The target was an acetyltransferase family protein from Kurthia.

Target sequence: MRLVQAKKEQITRIMEIIEDGRANLKQLGLPQWQNSYPDLEQMKKDVEQQKSYVLMDGQQIIGTVCLDEDGEPAYDALNGKWSSNDPYIAIHRMAVAKETAAKGIGTQFLQAIEEVVHAKGFKQIRLDTHTENIPMQRVAKKNHYQYVGNVSYGENIPCYAYEKILTH

Starting minibinder sequence: DNNVVYTDKQKKMIGKMIDEFGEEMIKMLPKSKIKELLEEMKKIVEKDNPSQDELDEVFDAVADLFPFLHTH

All structures and statements about binding here came from computation, not from experimental measurement.

The first variant carried alanine in place of the binder's Phe68, and predicted affinity was far lower. The loop phenylalanine had lain against target Asn24, Leu28 and Pro135, with a backbone hydrogen bond to Asn133. The variant could not be placed reliably, suggesting that the starting design depended on this ring to seat its tail. The starting design remained the reference.

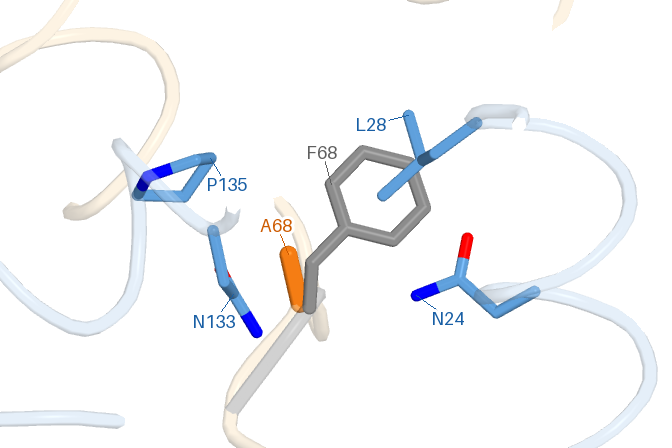
Alanine in place of Phe68 near target Asn24, Leu28, Asn133 and Pro135, with the old side chain gray, the new one orange and target residues blue. Each close-up shows one of several predicted models, with close polar atoms joined by dashes; a bond that most other predictions lack is treated as absent in the text.

Tyrosine in place of Met13, serine in place of His70 and tyrosine in place of His72 together reduced predicted binding. In the first helix, position 13 exchanged target Leu30 for Leu28. In the tail, the small Ser70 still reached target Leu25 but gave up Trp33 and the hydrogen bond to the Met94 backbone, while Tyr72 added Ile157 and lost its backbone bond to Asp128. Weaker anchoring of the tail may have been responsible.

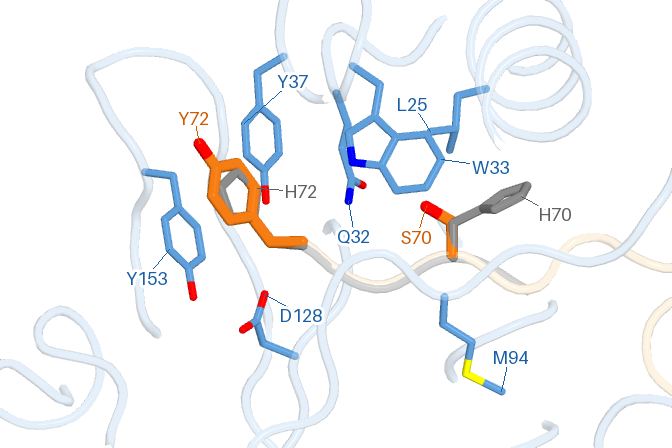
Serine in place of His70 and tyrosine in place of His72, with target Leu25, Trp33, Tyr37, Met94 and Asp128.

With isoleucine in place of Met13 alone, predicted affinity rose. Methionine had touched target Leu30, whereas isoleucine made no lasting contact. The binder shifted, losing the salt bridge from its Lys9 to target Glu132, but its Glu20 now paired with target Arg138 and its Phe21 met Ile134 and Pro135. The benefit was therefore probably indirect. This variant became the reference.

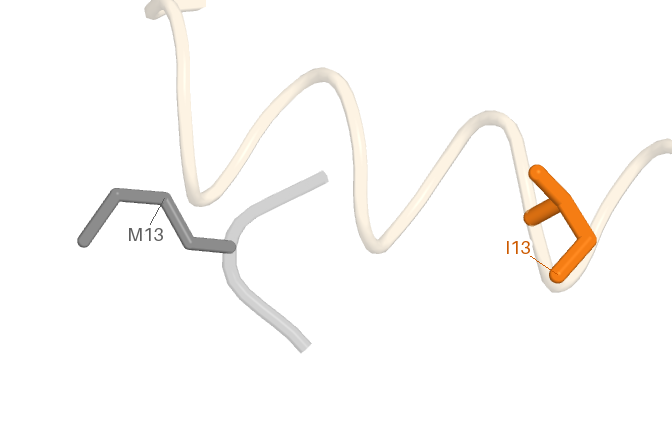
Isoleucine in place of Met13, with the old binder superposed on the new pose and no target residue near enough to draw.

Predicted affinity fell sharply with arginine in place of Glu40, lysine in place of Asp56, glutamate in place of Asp60 and asparagine in place of His72. The two charge reversals removed salt bridges to target Lys103 and Arg138, although Glu60 kept its own to Arg138. Asn72 formed hydrogen bonds to target Gln32 and Asp128, but the binder moved and its Glu20 also left Arg138. Positive charges probably suited these basic neighbors poorly.

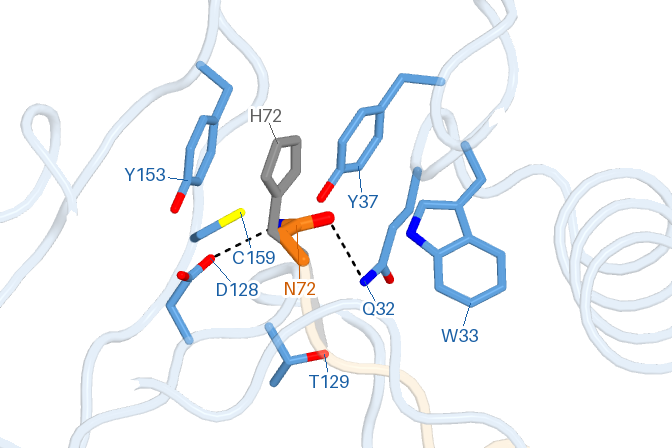
Asparagine in place of His72, with target Gln32, Tyr37, Asp128 and Tyr153.

Another variant combined leucine in place of Phe66, valine in place of Phe68, isoleucine in place of Leu69 and glutamine in place of His70. Predicted binding was reduced. Leu66, in the fourth helix, lost target Pro135, which Val68 now touched. Ile69 retained target Met136 and reached Val96 but left Met94, Gly106, Phe109 and Val139; Gln70 stayed against Leu25 and Trp33. The pose shifted, and a poorer nonpolar fit was one plausible cause of the decline.

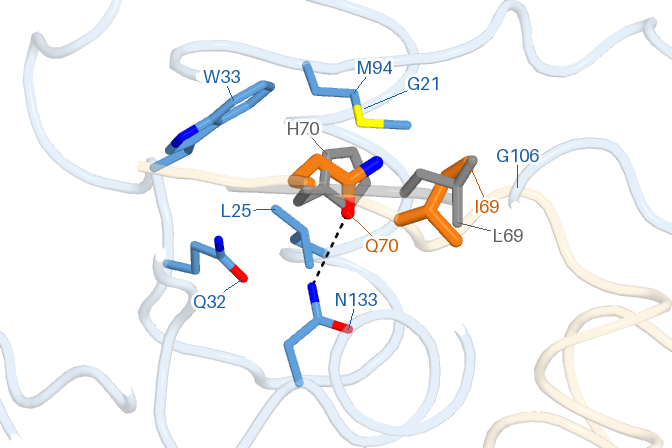
Glutamine in place of His70 and isoleucine in place of Leu69, with target Leu25, Trp33, Met94 and Gly106.

Tyrosine in place of Phe21, isoleucine in place of Asp64, methionine in place of Phe66 and isoleucine in place of Thr71 were computed to be strongly unfavorable, and no dependable complex emerged. Both phenylalanines had contacted target Pro135, and Asp64 had paired with Lys142. Thr71 had hydrogen-bonded to the backbone of target Ile91 and Arg93, which an isoleucine side chain cannot do. The individual effects could not be separated.

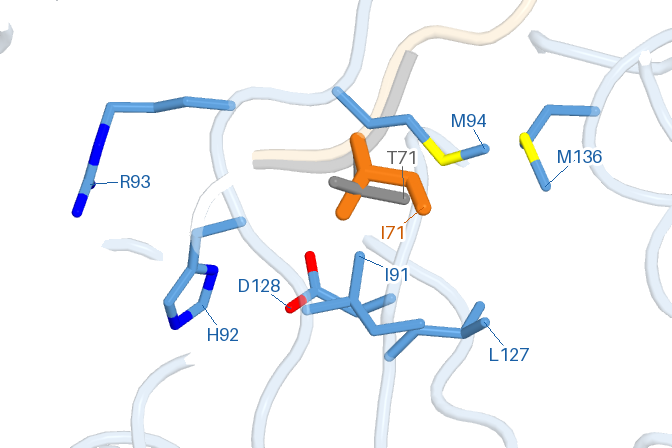
Isoleucine in place of Thr71, with target Ile91, Arg93, Met94 and Leu127.

Glutamine in place of Phe66, by itself, decreased predicted affinity greatly and left the binding geometry uncertain. The phenylalanine had rested on target Pro135. Aromatic faces stack well against proline rings, and a flexible polar amide was presumably a poor replacement.

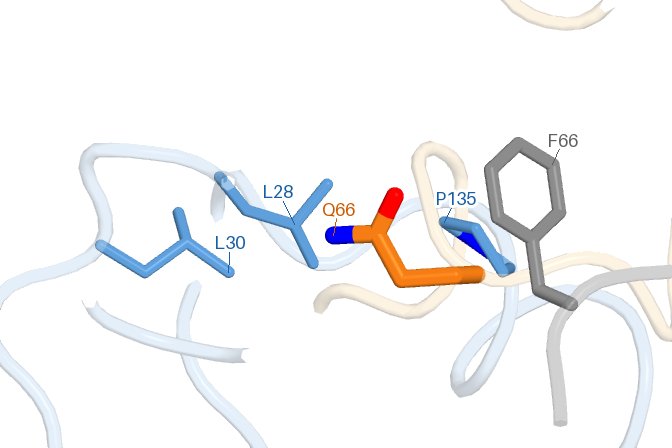
Glutamine in place of Phe66, superposed on the earlier pose, with target Leu28, Leu30 and Pro135.

For lysine in place of Phe68, predicted affinity was much lower. Lysine touched target Asn24 just as phenylalanine had, and the binder's neighboring Leu69 lost target Phe109. These small changes did not account for so large an effect, though a charge may be unwelcome here.

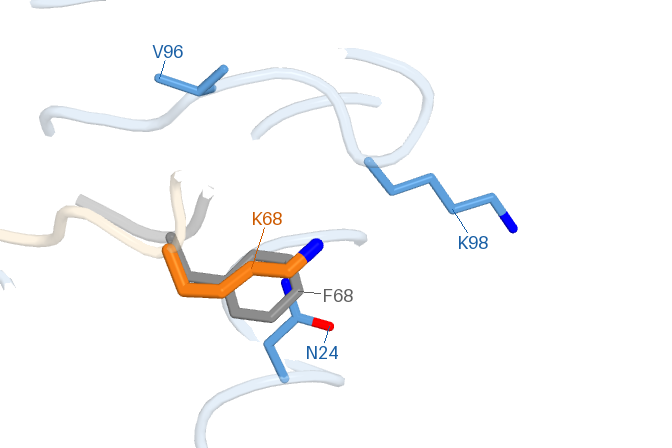
Lysine in place of Phe68, with target Asn24, Val96 and Lys98.

Alanine in place of Phe68, asparagine in place of His70 and arginine in place of His72 improved predicted binding. Ala68 touched target Pro135 and made a backbone hydrogen bond to Asn133, while the binder's Pro67 took over at target Asn24 and also met Leu28. Asn70 kept target Leu25 and Trp33, and both it and the binder's Thr71 gained hydrogen bonds to the Met94 backbone. Arg72 stayed against target Tyr37 and Tyr153 and added a backbone bond to Asp128.

Alanine at position 68 had been very costly in the starting design, so its effect evidently depended on the surrounding sequence. The added hydrogen bonds may have compensated for the missing ring. This variant became the reference.

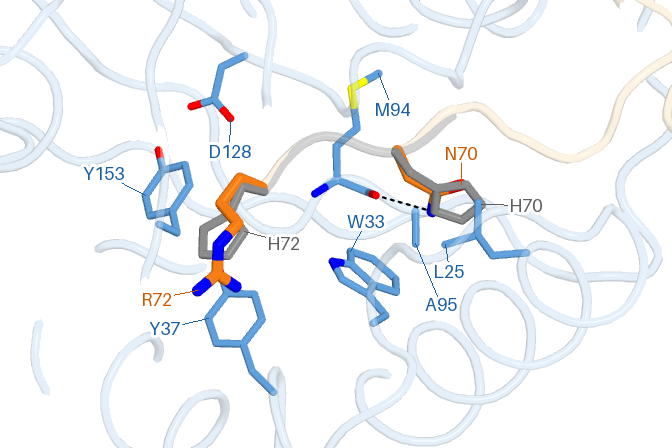
Asparagine in place of His70 and arginine in place of His72, with target Leu25, Trp33, Tyr37, Met94, Asp128 and Tyr153.

A large decrease in predicted affinity followed valine in place of Ala63, methionine in place of Leu69, lysine in place of Thr71 and histidine in place of Arg72. Val63 kept the same partners, but the tail rearranged. Met69 left the pocket around target Met136 and Val139 for Leu25, Lys71 lost the bonds to the strand at target Ile91, Arg93 and Met94, and His72 lost Asp128. Lysine was probably too long and charged for the threonine site, although it was not tested alone.

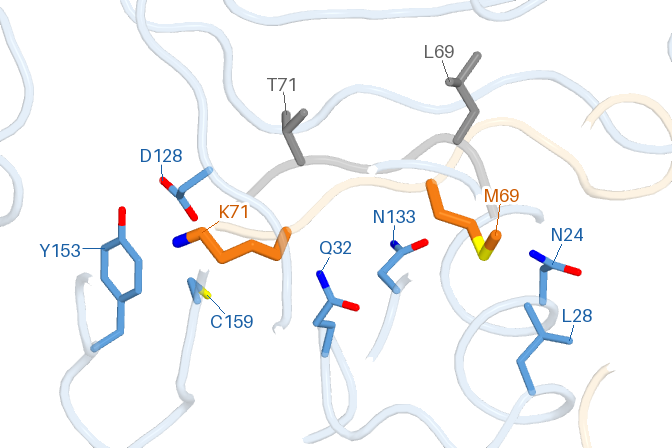
Lysine in place of Thr71 and methionine in place of Leu69, with target Leu28, Gln32, Tyr153 and Cys159.

With glutamine in place of Met25, in the second helix, predicted affinity fell. Methionine had covered target Leu30 and Pro135; glutamine instead hydrogen-bonded to the Glu132 backbone, and the binder's Ala68 also lost target Pro135. In this setting, the polar bond apparently did not repay the lost nonpolar contact.

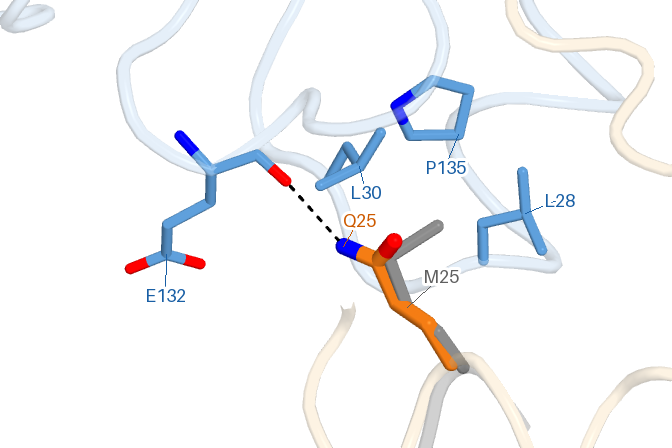
Glutamine in place of Met25, with target Leu28, Leu30, Glu132 and Pro135.

Leucine in place of Met28, glutamate in place of Asp56 and tryptophan in place of Phe66 greatly reduced predicted binding, with no trustworthy placement of the binder. Met28 had touched target Gln27 and Leu28, Asp56 had paired with Arg138, and Phe66 had sat against Leu28 and Pro135. Tryptophan may have been too bulky there, but the other substitutions could also have contributed.

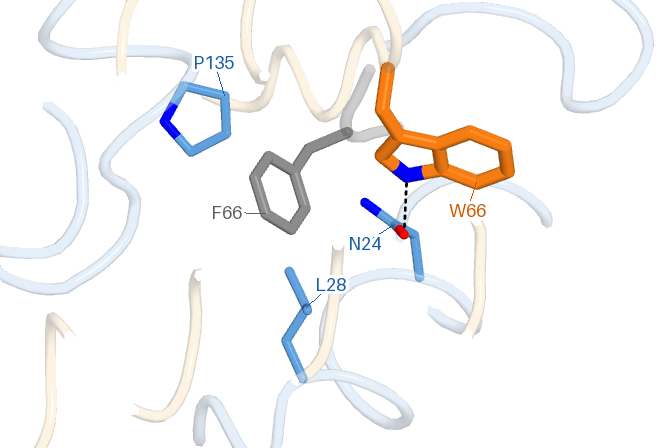
Tryptophan in place of Phe66, with target Asn24, Leu28 and Pro135.

Predicted affinity was far lower with valine in place of Phe21, tyrosine in place of Thr71 and tryptophan in place of Arg72, and the modelled complex was unreliable. Phe21 had spanned target Ile134, Pro135 and Arg138, a reach that valine lacks. Two large rings may also have crowded the site where Thr71 and Arg72 had bonded to the target's strands.

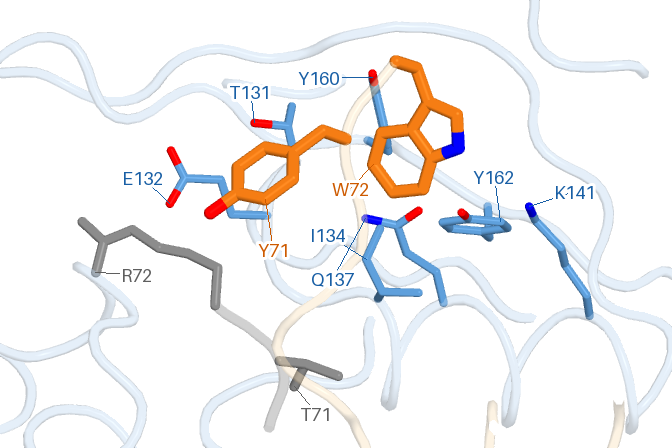
Tyrosine in place of Thr71 and tryptophan in place of Arg72, superposed on the earlier pose, with target Thr131, Glu132, Gln137, Tyr160 and Tyr162.

Leucine in place of Glu20, glutamate in place of Asp56 and leucine in place of Phe66 were computed to be unfavorable. Leu20 lay against target Ile134 and Arg138 but could form no salt bridge, whereas Glu56 preserved the aspartate's bonds to Arg138. Leu66 kept target Pro135 and lost Leu28. The contacts thus pointed toward the two leucines.

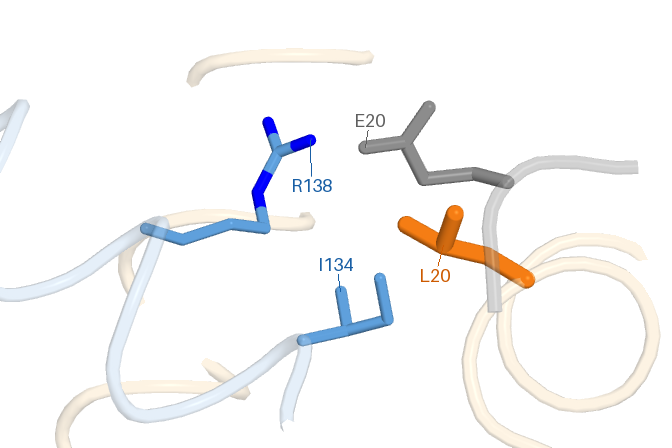
Leucine in place of Glu20, with target Ile134 and Arg138.

Predicted affinity increased with glutamine in place of Met25, alanine in place of Met28, alanine in place of Pro67 and phenylalanine in place of Leu69. Gln25 and Ala28 kept only target Leu30 and Leu28, respectively. Phe69 retained target Gly106, Met136 and Val139, and exchanged Met94 for Ile105 and Pro135. Ala67 and the binder's Phe66 formed backbone hydrogen bonds to target Asn24, and the binder's Asp64 bonded to the target Gly104 backbone. The ring may have filled its nonpolar pocket better, while removing proline freed a backbone amide. The variant became the reference.

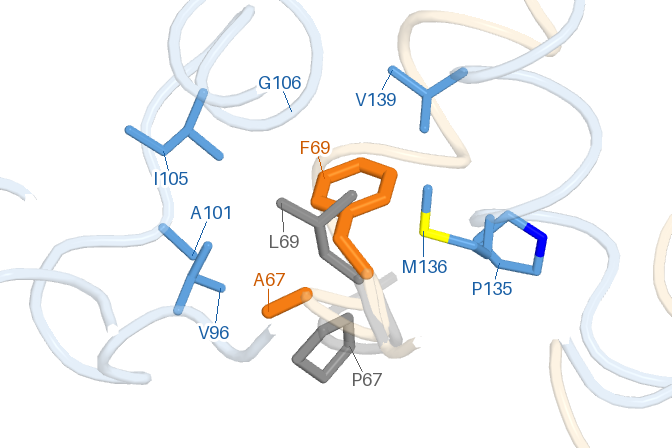
Phenylalanine in place of Leu69 and alanine in place of Pro67, with target Ile105, Gly106, Pro135, Met136 and Val139.

Methionine in place of Gln25, proline in place of Ala67 and leucine in place of Phe69 reversed three of those substitutions, and predicted affinity fell. Met25 regained target Pro135, but Leu69 lost it, and the new hydrogen bonds to target Asn24 and Gly104 disappeared. Ala28 alone therefore did not reproduce the gain. Because Gln25 had been unfavorable by itself, Ala67, Phe69 or both were the likelier source.

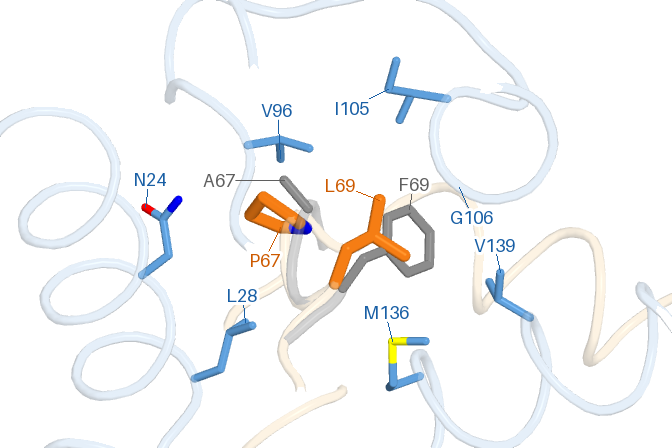
Leucine in place of Phe69 and proline in place of Ala67, with target Asn24, Ile105, Met136 and Val139.

Alanine in place of Glu24, tyrosine in place of Asp64 and lysine in place of Arg72 lowered predicted affinity sharply. Glu24 had only grazed the target, and Lys72 reproduced the arginine's contacts. Tyr64 lost the bond to the target Gly104 backbone, instead bonding to Thr107 and reaching Gly106 and Val139, while the binder's Phe69 lost target Pro135 and Met136. The tyrosine may have intruded on the phenylalanine's pocket.

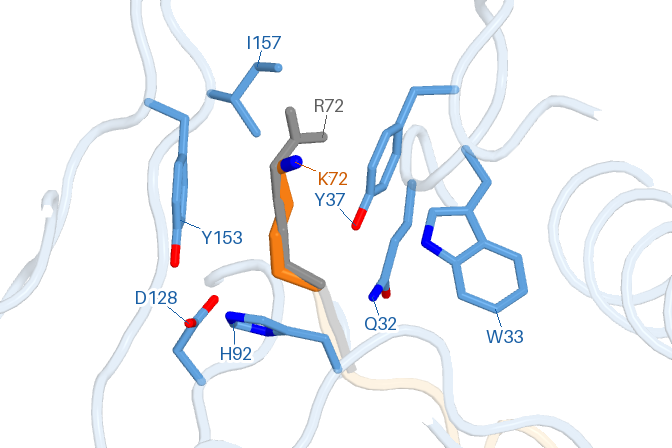
Lysine in place of Arg72, with target Tyr37, Asp128 and Tyr153.

With lysine in place of Phe66, predicted binding was greatly reduced. The backbone hydrogen bond to target Asn24 survived, but contact with Leu28 and Pro135 did not. The binder shifted, pulling its Glu20 from target Arg138 and its Phe21 from Ile134. As with glutamine, a polar chain seemed unable to do the ring's work.

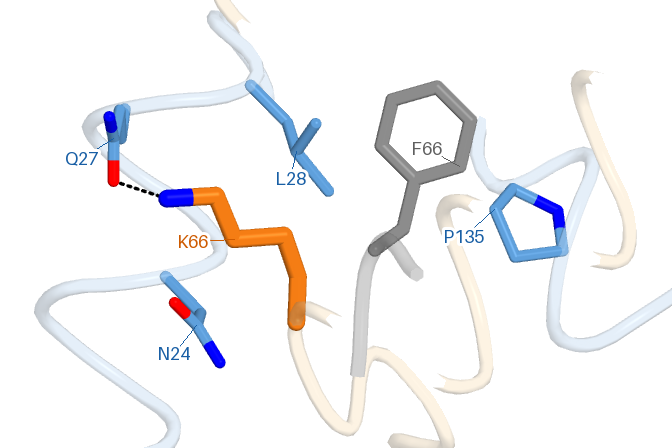
Lysine in place of Phe66, with target Asn24, Gln27, Leu28 and Pro135.

The best design was thus the standing reference, carrying Ile13, Gln25, Ala28, Ala67, Ala68, Phe69, Asn70 and Arg72. Its modelled interface was confident, and its predicted affinity was far higher than that of the starting design.

Final sequence: DNNVVYTDKQKKIIGKMIDEFGEEQIKALPKSKIKELLEEMKKIVEKDNPSQDELDEVFDAVADLFAAFNTR

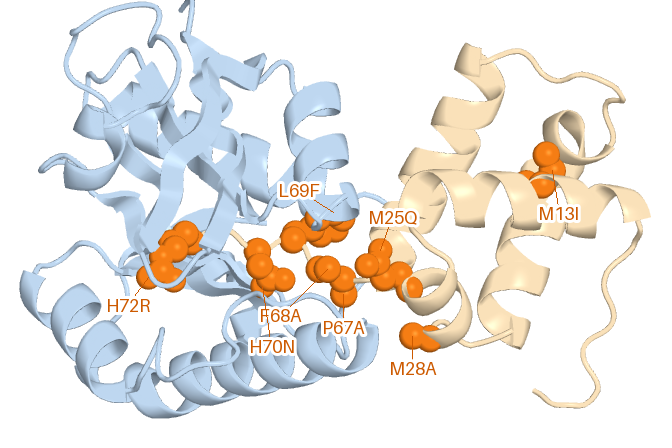
The final complex, with the target pale blue, the binder pale orange and side chains that differ from the start as orange spheres.

Overall, the predictions favored a binder that covered the nonpolar surface around target Pro135 and anchored its tail through hydrogen bonds to the target backbone. The preferred arrangement had phenylalanine at binder position 21 against target Ile134 and Pro135, at 66 against Leu28 and Pro135, and at 69 among Ile105, Met136 and Val139. Acidic binder residues at 20, 56 and 60 paired with target Arg138, and aspartate at 64 bonded to Gly104. In the tail, alanines at 67 and 68 accompanied backbone bonds to target Asn24 and Asn133, Asn70 and Thr71 supplied compact polar groups near the target's Met94 strand, and Arg72 lay against target Tyr37 and Tyr153. Isoleucine at binder position 13 appeared to help through the pose.

The predictions most clearly disfavored glutamine or lysine at binder position 66, and lysine at 68. Variants that enlarged Thr71, put a hydrophobic or aromatic residue at 64, or removed an acid facing target Arg138 also fared poorly, although these substitutions were seen only in combination. Alanine at 68 and glutamine at 25 were unfavorable alone and were carried forward only alongside other changes.